Shaping a nanobody against a DUF3297 family protein

A phenylalanine on a short helix is the landmark of this site, a large aromatic side chain with strands and loops close by. It belongs to a DUF3297 family protein from Aquabacterium sp., and the binder facing it is a nanobody of 126 residues. Every structure and outcome here is a computational prediction, and none comes from an assay.

The target sequence, possibly one domain of the protein: MSDTPQQAPALPDHLSIDPRSPHFNASVFERDVGIRFNDKERVDVEEYCISEGWIKVAAGKKVDRKGKALLIKLKGKVEVFYK

The starting nanobody: QVQLVESGGGPVEAGGSLRLSCAASGRTSSIDVLAWFRQAPGKEREFLSVLFWRENIASIADSVKGRFTMSRDPAKITVYLQMNGLKPEDTAVYYCAAKRDVRGLESLFRSSWDDWGQGTQVTVSS

Predicted starting complex, target first:
Amino acid sequence: MSDTPQQAPALPDHLSIDPRSPHFNASVFERDVGIRFNDKERVDVEEYCISEGWIKVAAGKKVDRKGKALLIKLKGKVEVFYK
Amino acid sequence: QVQLVESGGGPVEAGGSLRLSCAASGRTSSIDVLAWFRQAPGKEREFLSVLFWRENIASIADSVKGRFTMSRDPAKITVYLQMNGLKPEDTAVYYCAAKRDVRGLESLFRSSWDDWGQGTQVTVSS
């Protein structure tokens, strides 16, 4: 059953694109991953947490004082999967 | 609008080292991240490392962590892949990729990269 060496690791419960975040994990980028929020696939997710049930997305083109995108948190069902 | 040119590949004996370079030109001001990939014959393209340009933060895939490192030259738009302890299994064409205007996690997944170099061959003999 488990003799397939290319099996992907379990996807993290919490993942952020921000390389300074403790939730950044480059190994996820070794494959393609899909993210659904409330049963619809999203392609704009900057951070997710499955167990707490939220995603963070950019708030349009708004930026903070350092030029980084301002994020909003959306609460809902989060599913992640390998494609 | 962005051109990437890899160099530094070639033959090397097992246990040896190589440093690959990737020089970017064109409309480079919009580059958010640069990455290294490789592809061995008959295999899928494999992600190796990513460098977030503005932050100067690199992250390395677990499969090569401890042997490969990624860095940049801040005086020009150039990134490097230092490869130590090379093995015959590292034989592949090595590609540099760039992503402009990163907008989320999906921008960095393996299939999402739009700007690629032509590659440089690394051949590791036993």

Numbering runs sequentially along each chain, with no antibody scheme. That phenylalanine is target F29, and at the start it touches nanobody F47 in the framework and L105, L108 and F109 in CDR3. A script picks the mutations, always in the nanobody, and each candidate is compared with the current lead, initially the starting design.

The first candidate is F52L/I57V, in CDR2. F52 rests on target P19 and F24, and I57 on target P19 and R20. Our model estimates that the pair greatly diminishes binding. No reliable pose emerges, so there are no new contacts to read. Both side chains shrink, which may leave the proline poorly covered.

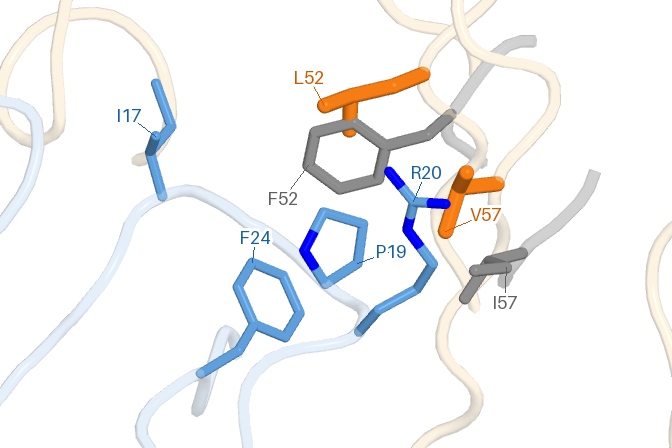
F52L/I57V near target P19, R20 and F24, with old side chains in gray, new ones in orange and target residues in blue. Dashes in these pictures mark polar contacts in a single prediction; the description keeps to bonds found in a majority of the models.

Next comes I57A/E106M, pairing the same CDR2 isoleucine with a CDR3 glutamate that lies against target V43. The predicted call is reduced binding. M106 still touches V43, but A57 reaches only P19, and nanobody E55 also loses target R20. Giving up that arginine, with little new from methionine, is a plausible cost.

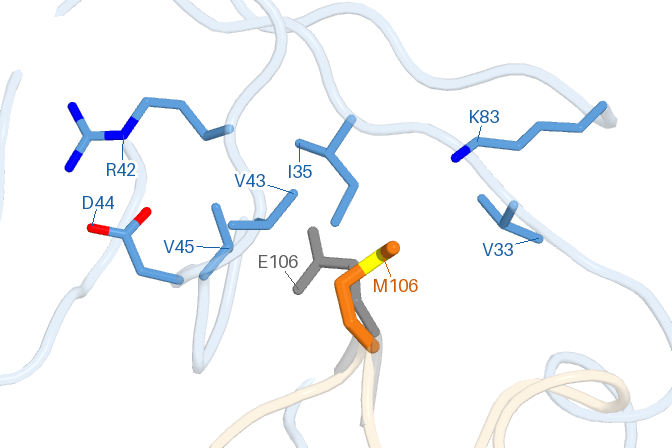
E106M with target I35, R42, V43 and K83.

L105H/F109Y changes two hydrophobic CDR3 residues. L105 nestles among target L15, I17, F29, I35, V45, E46 and Y48, and its backbone hydrogen bonds to that of V45. F109 touches target F29, D32 and V33. After these mutations, predicted affinity is lower. The pose shifts, with H105 only grazing target V43 and D44 and Y109 moving to I35. A polar imidazole is probably a poor match for leucine's greasy pocket.

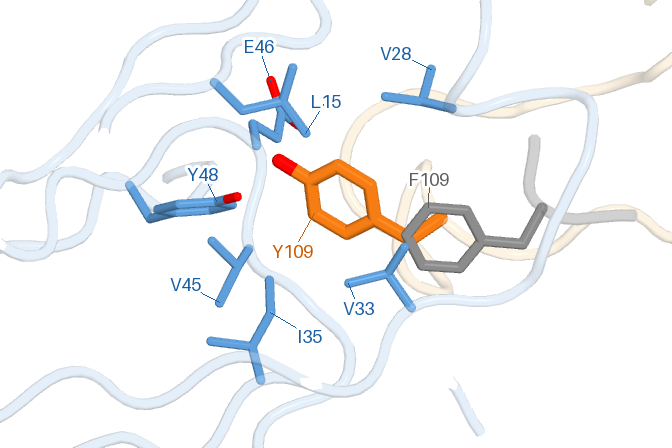
F109Y with target V28, V33, I35 and V45.

G104N/E106Y alters the residues on either side of L105. G104 only brushes target I17, V45 and E46, while E106 has its contact with V43. Per the model, the pair probably boosts affinity, and it becomes the current lead. N104 hydrogen bonds to the backbone of target V43 and lies against D44. Y106 packs against target I35, R42 and V43 and hydrogen bonds to E41 and the I35 backbone. Tyrosine offers both a broad ring and a hydroxyl, which seems to suit this mixed surface, though either mutation could drive the gain.

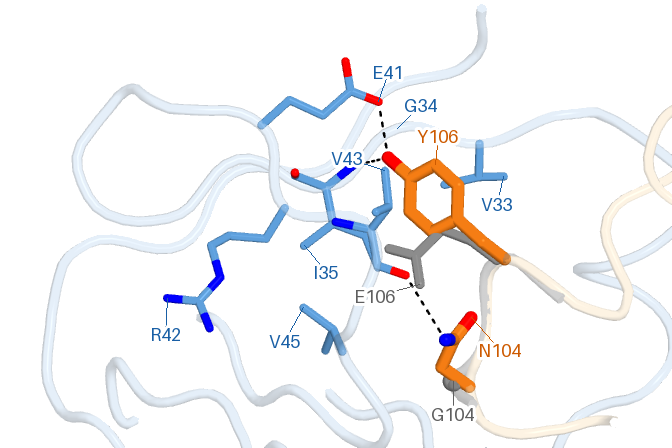
G104N/E106Y with target I35, E41, R42, V43 and V45.

In S29D/F109L, the CDR1 serine has no steady target contact, and F109 is the ring that began against target F29, D32 and V33. The model estimates stronger binding, so both mutations join the lead. D29 stays clear of the target, and L109 touches only D32. Nanobody R110 loses contacts with target F29, E30 and R31, while framework D62 and S63 gain hydrogen bonds to target E30. The smaller leucine may let the nanobody settle differently, but a contribution from D29 cannot be excluded.

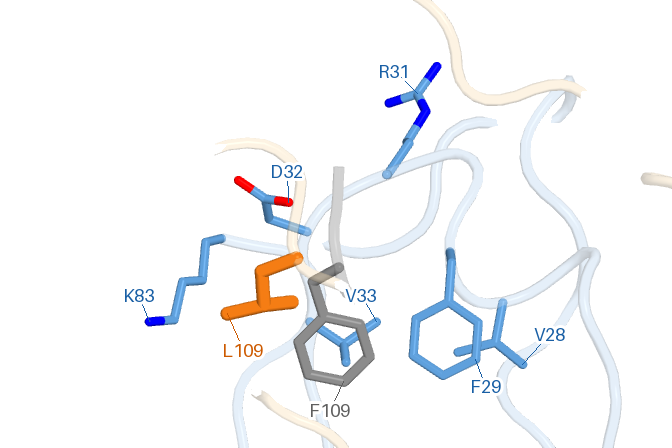
F109L with target F29, R31, D32 and V33.

S59E/N104D introduces two acids. S59 sits on target F24, and N104 bonds to the target V43 backbone while touching D44 and E46. Here the prediction is weaker binding. E59 extends to target A26, D104 keeps D44 but loses the hydrogen bond, and several framework contacts with the helix disappear. Aspartate lacks asparagine's amide donor and brings negative charge to an acidic patch, a likely penalty.

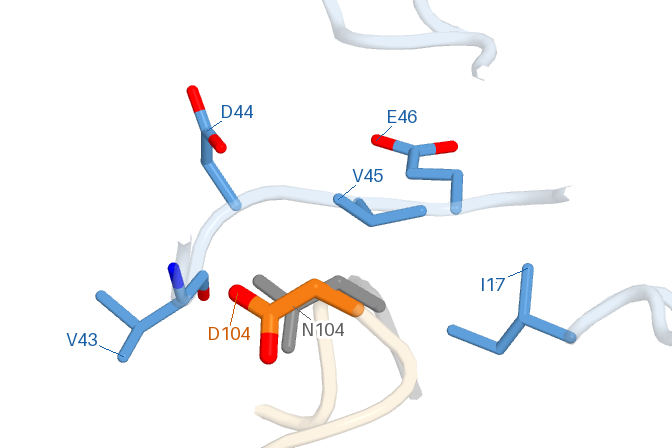
N104D with target V43, D44 and E46.

S59T/L108I adds branching close to the backbone at two positions. S59 contacts target F24, and L108 lies across target I17, F24 and F29. With these swaps, expected affinity is much lower. T59 adds target A26 and I108 trades F24 for V28, while nanobody A61 and D62 lose target E30 and S27. Even conservative changes in shape appear able to unseat the framework from the helix.

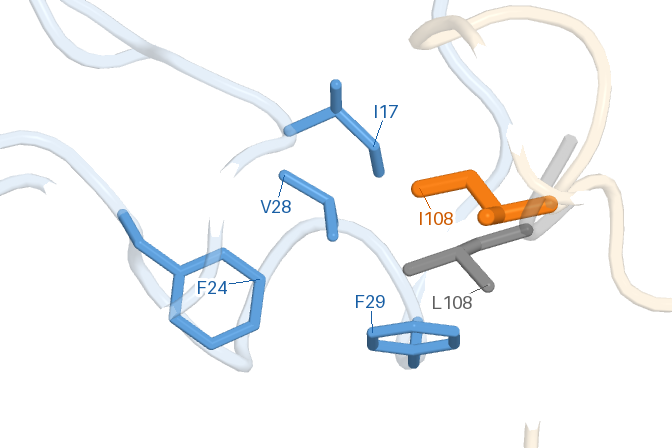
L108I with target I17, F24, V28 and F29.

N104G/Y106E restores two starting residues. In the lead, N104 holds the target V43 backbone, and Y106 packs against target G34, I35, V43 and K83 while bonding to I35 and E41. The model suggests a steep fall in affinity. G104 merely skims the surface. E106 forms a salt bridge with target K83 but sits close to the like charge of E41. That salt bridge apparently cannot replace the lost packing and hydrogen bonds.

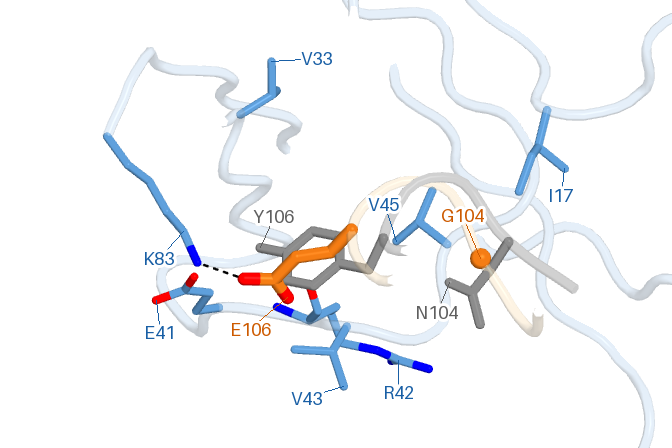
N104G/Y106E with target E41, V43, V45 and K83.

L105F/Y106M replaces the leucine in the pocket around target L15, I17 and I35, along with the tyrosine bonded to target I35 and E41. Our model estimates greatly diminished binding. F105 keeps the backbone bond to target V45 and adds S16 and V28, but M106 touches only V43, and nanobody D62 lets go of target S27. The ring may overfill the pocket, although losing tyrosine could explain the drop by itself.

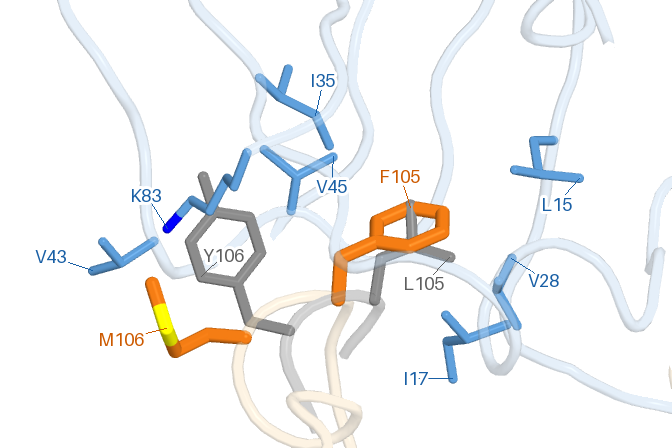
L105F/Y106M with target L15, I17, I35, V43 and V45.

I57L/Y106A changes the isoleucine on target P19 and R20 and the tyrosine spanning target I35 to K83. The predicted call is sharply reduced binding. L57 keeps both partners, whereas A106 retains only V43, and some framework contacts with the helix are lost. The missing tyrosine is the likelier cause, since a methyl group can neither cover that surface nor form hydrogen bonds.

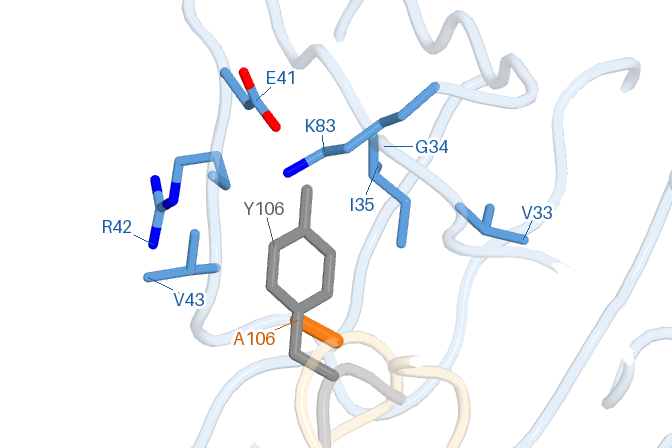
Y106A with target I35, E41, V43 and K83.

R103K/Y106H involves an arginine that only grazes target I17, E46 and A58, and again the tyrosine bonded to target I35 and E41. After the change, computed affinity is lower. K103 remains peripheral, and H106 touches just V43. Histidine is aromatic and polar too, but it seems too short to reach tyrosine's hydrogen-bond partners.

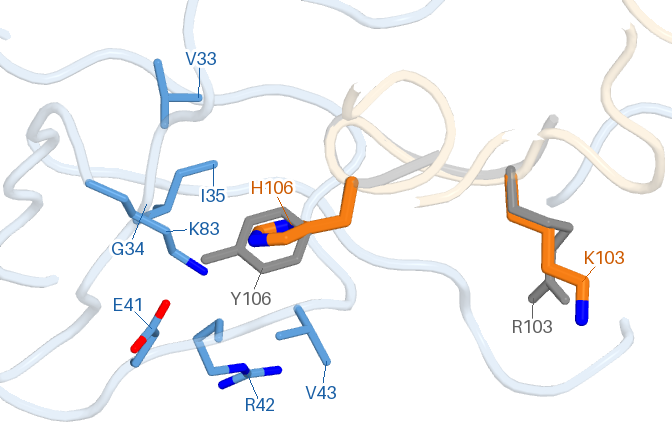
R103K/Y106H with target I35, E41, V43 and K83.

F52L/N104R alters the ring on target P19 and F24 and the amide bonded to the target V43 backbone. Per the model, affinity probably falls a long way. There is no trustworthy pose to interpret. Arginine might look attractive beside target D44 and E46, but it cannot be judged separately here, because the earlier F52L candidate also lacks a dependable pose.

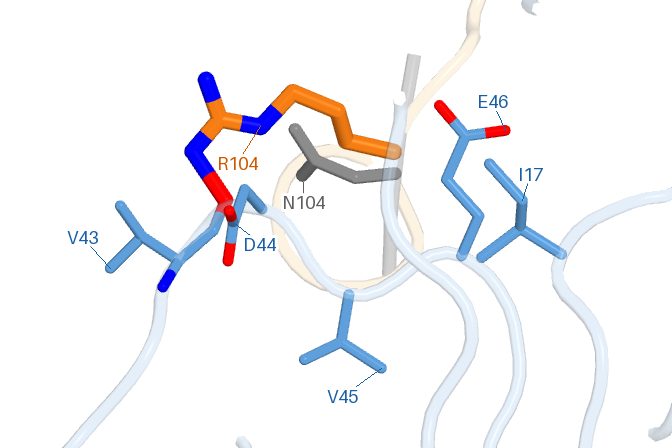
N104R with target V43, D44 and E46.

R103T/N104G takes the lightly engaged arginine together with its neighbor, the asparagine on target V43, D44 and E46. The model estimates much weaker binding. T103 and G104 each make only glancing contact, and the hydrogen bond to V43 is gone. Because Y106 is still present, this suggests that N104 matters in its own right, though R103T may share the cost.

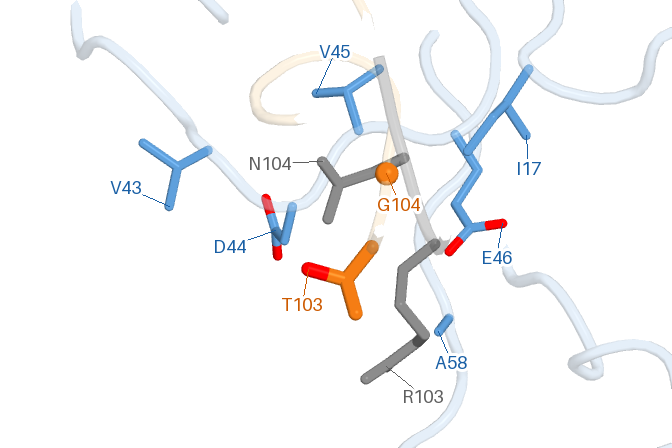
R103T/N104G with target I17, V43, D44 and E46.

N104D/L109D puts aspartate in place of that same asparagine and of the leucine resting on target D32. The prediction is a large loss of binding. The model cannot place this nanobody with confidence. Repulsion is a reasonable guess, since in the lead's pose both new charges would face target acids.

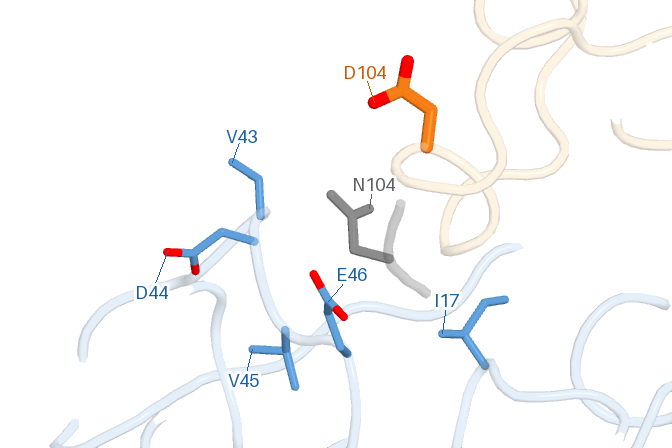
N104D, laid onto the lead's pose, with target V43, D44 and E46.

V33A/S59A changes nanobody V33, a CDR1 residue without steady target contact, and the serine on target F24. After these mutations, predicted affinity is higher, and the candidate becomes the current lead. A33 makes no steady contact either, and A59 still sits on F24, so the contacts do not explain the gain. A small nonpolar group may suit that ring better than serine, glutamate or threonine, but the effect of A59 is not isolated.

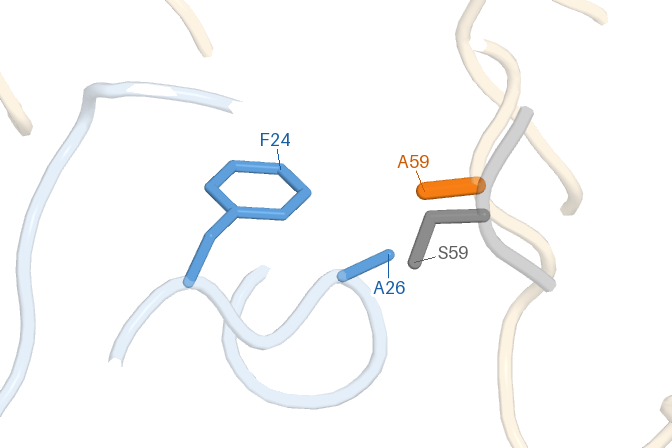
S59A with target F24 and A26.

L105Y/L109Y replaces the pocket leucine, backbone-bonded to target V45, and the leucine now touching target D32 and V33. The model points to far lower affinity. The pose shifts and Y105 has no steady contact at all, while Y109 hydrogen bonds to target E41 and K83. Tyrosine is probably too large and polar for the pocket, and the new bonds do not appear to compensate.

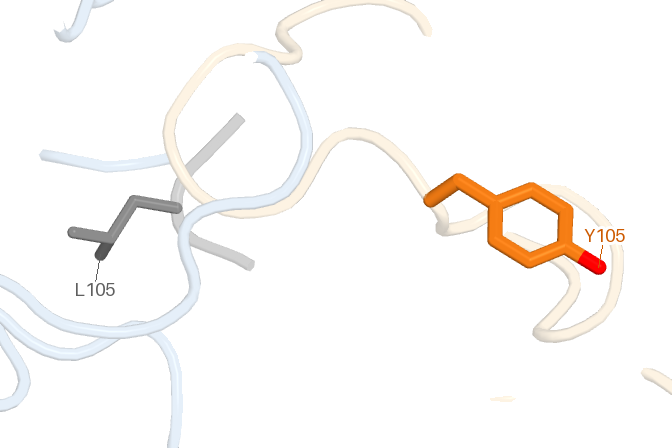
L105Y, with the old binder laid onto the new pose and no target residue near enough to draw.

The best design overall carries S29D/V33A/S59A/G104N/E106Y/F109L. It is predicted to bind far better than the start, with a confidently modelled interface.

Its sequence: QVQLVESGGGPVEAGGSLRLSCAASGRTDSIDALAWFRQAPGKEREFLSVLFWRENIAAIADSVKGRFTMSRDPAKITVYLQMNGLKPEDTAVYYCAAKRDVRNLYSLLRSSWDDWGQGTQVTVSS

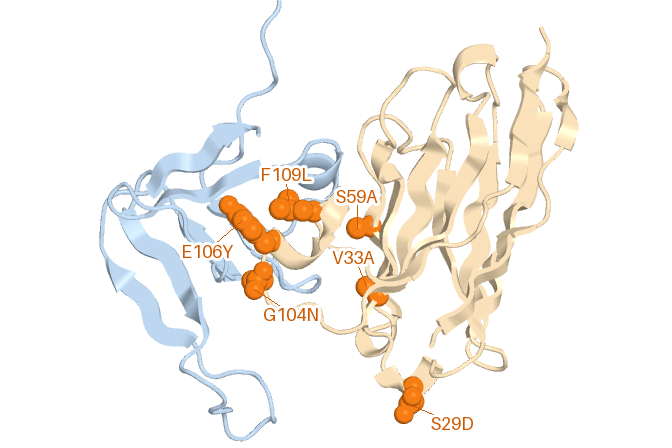
The final complex, with the target in pale blue, the nanobody in pale orange and side chains that differ from the start as orange spheres.

The predictions favor an interface centered on CDR3, though paired mutations make each preference an inference. Leucine at nanobody position 105 fills the hydrophobic pocket and pairs its backbone with target V45. Beside it, position 104 does best with a neutral amide that bonds to the target V43 backbone, and 106 with a tyrosine that reaches target I35 and E41. Leucines suit 108, against target I17, F24 and F29, and 109, by target D32 and V33.

Around that core, the predictions favor keeping F52 and I57 over target P19, a small alanine at 59 against target F24, and framework F47, A61 and D62 on the helix. They argue against rings at 105, acids at 104, 106 or 109, glycine at 104, and trimming the CDR2 side chains that cover the proline.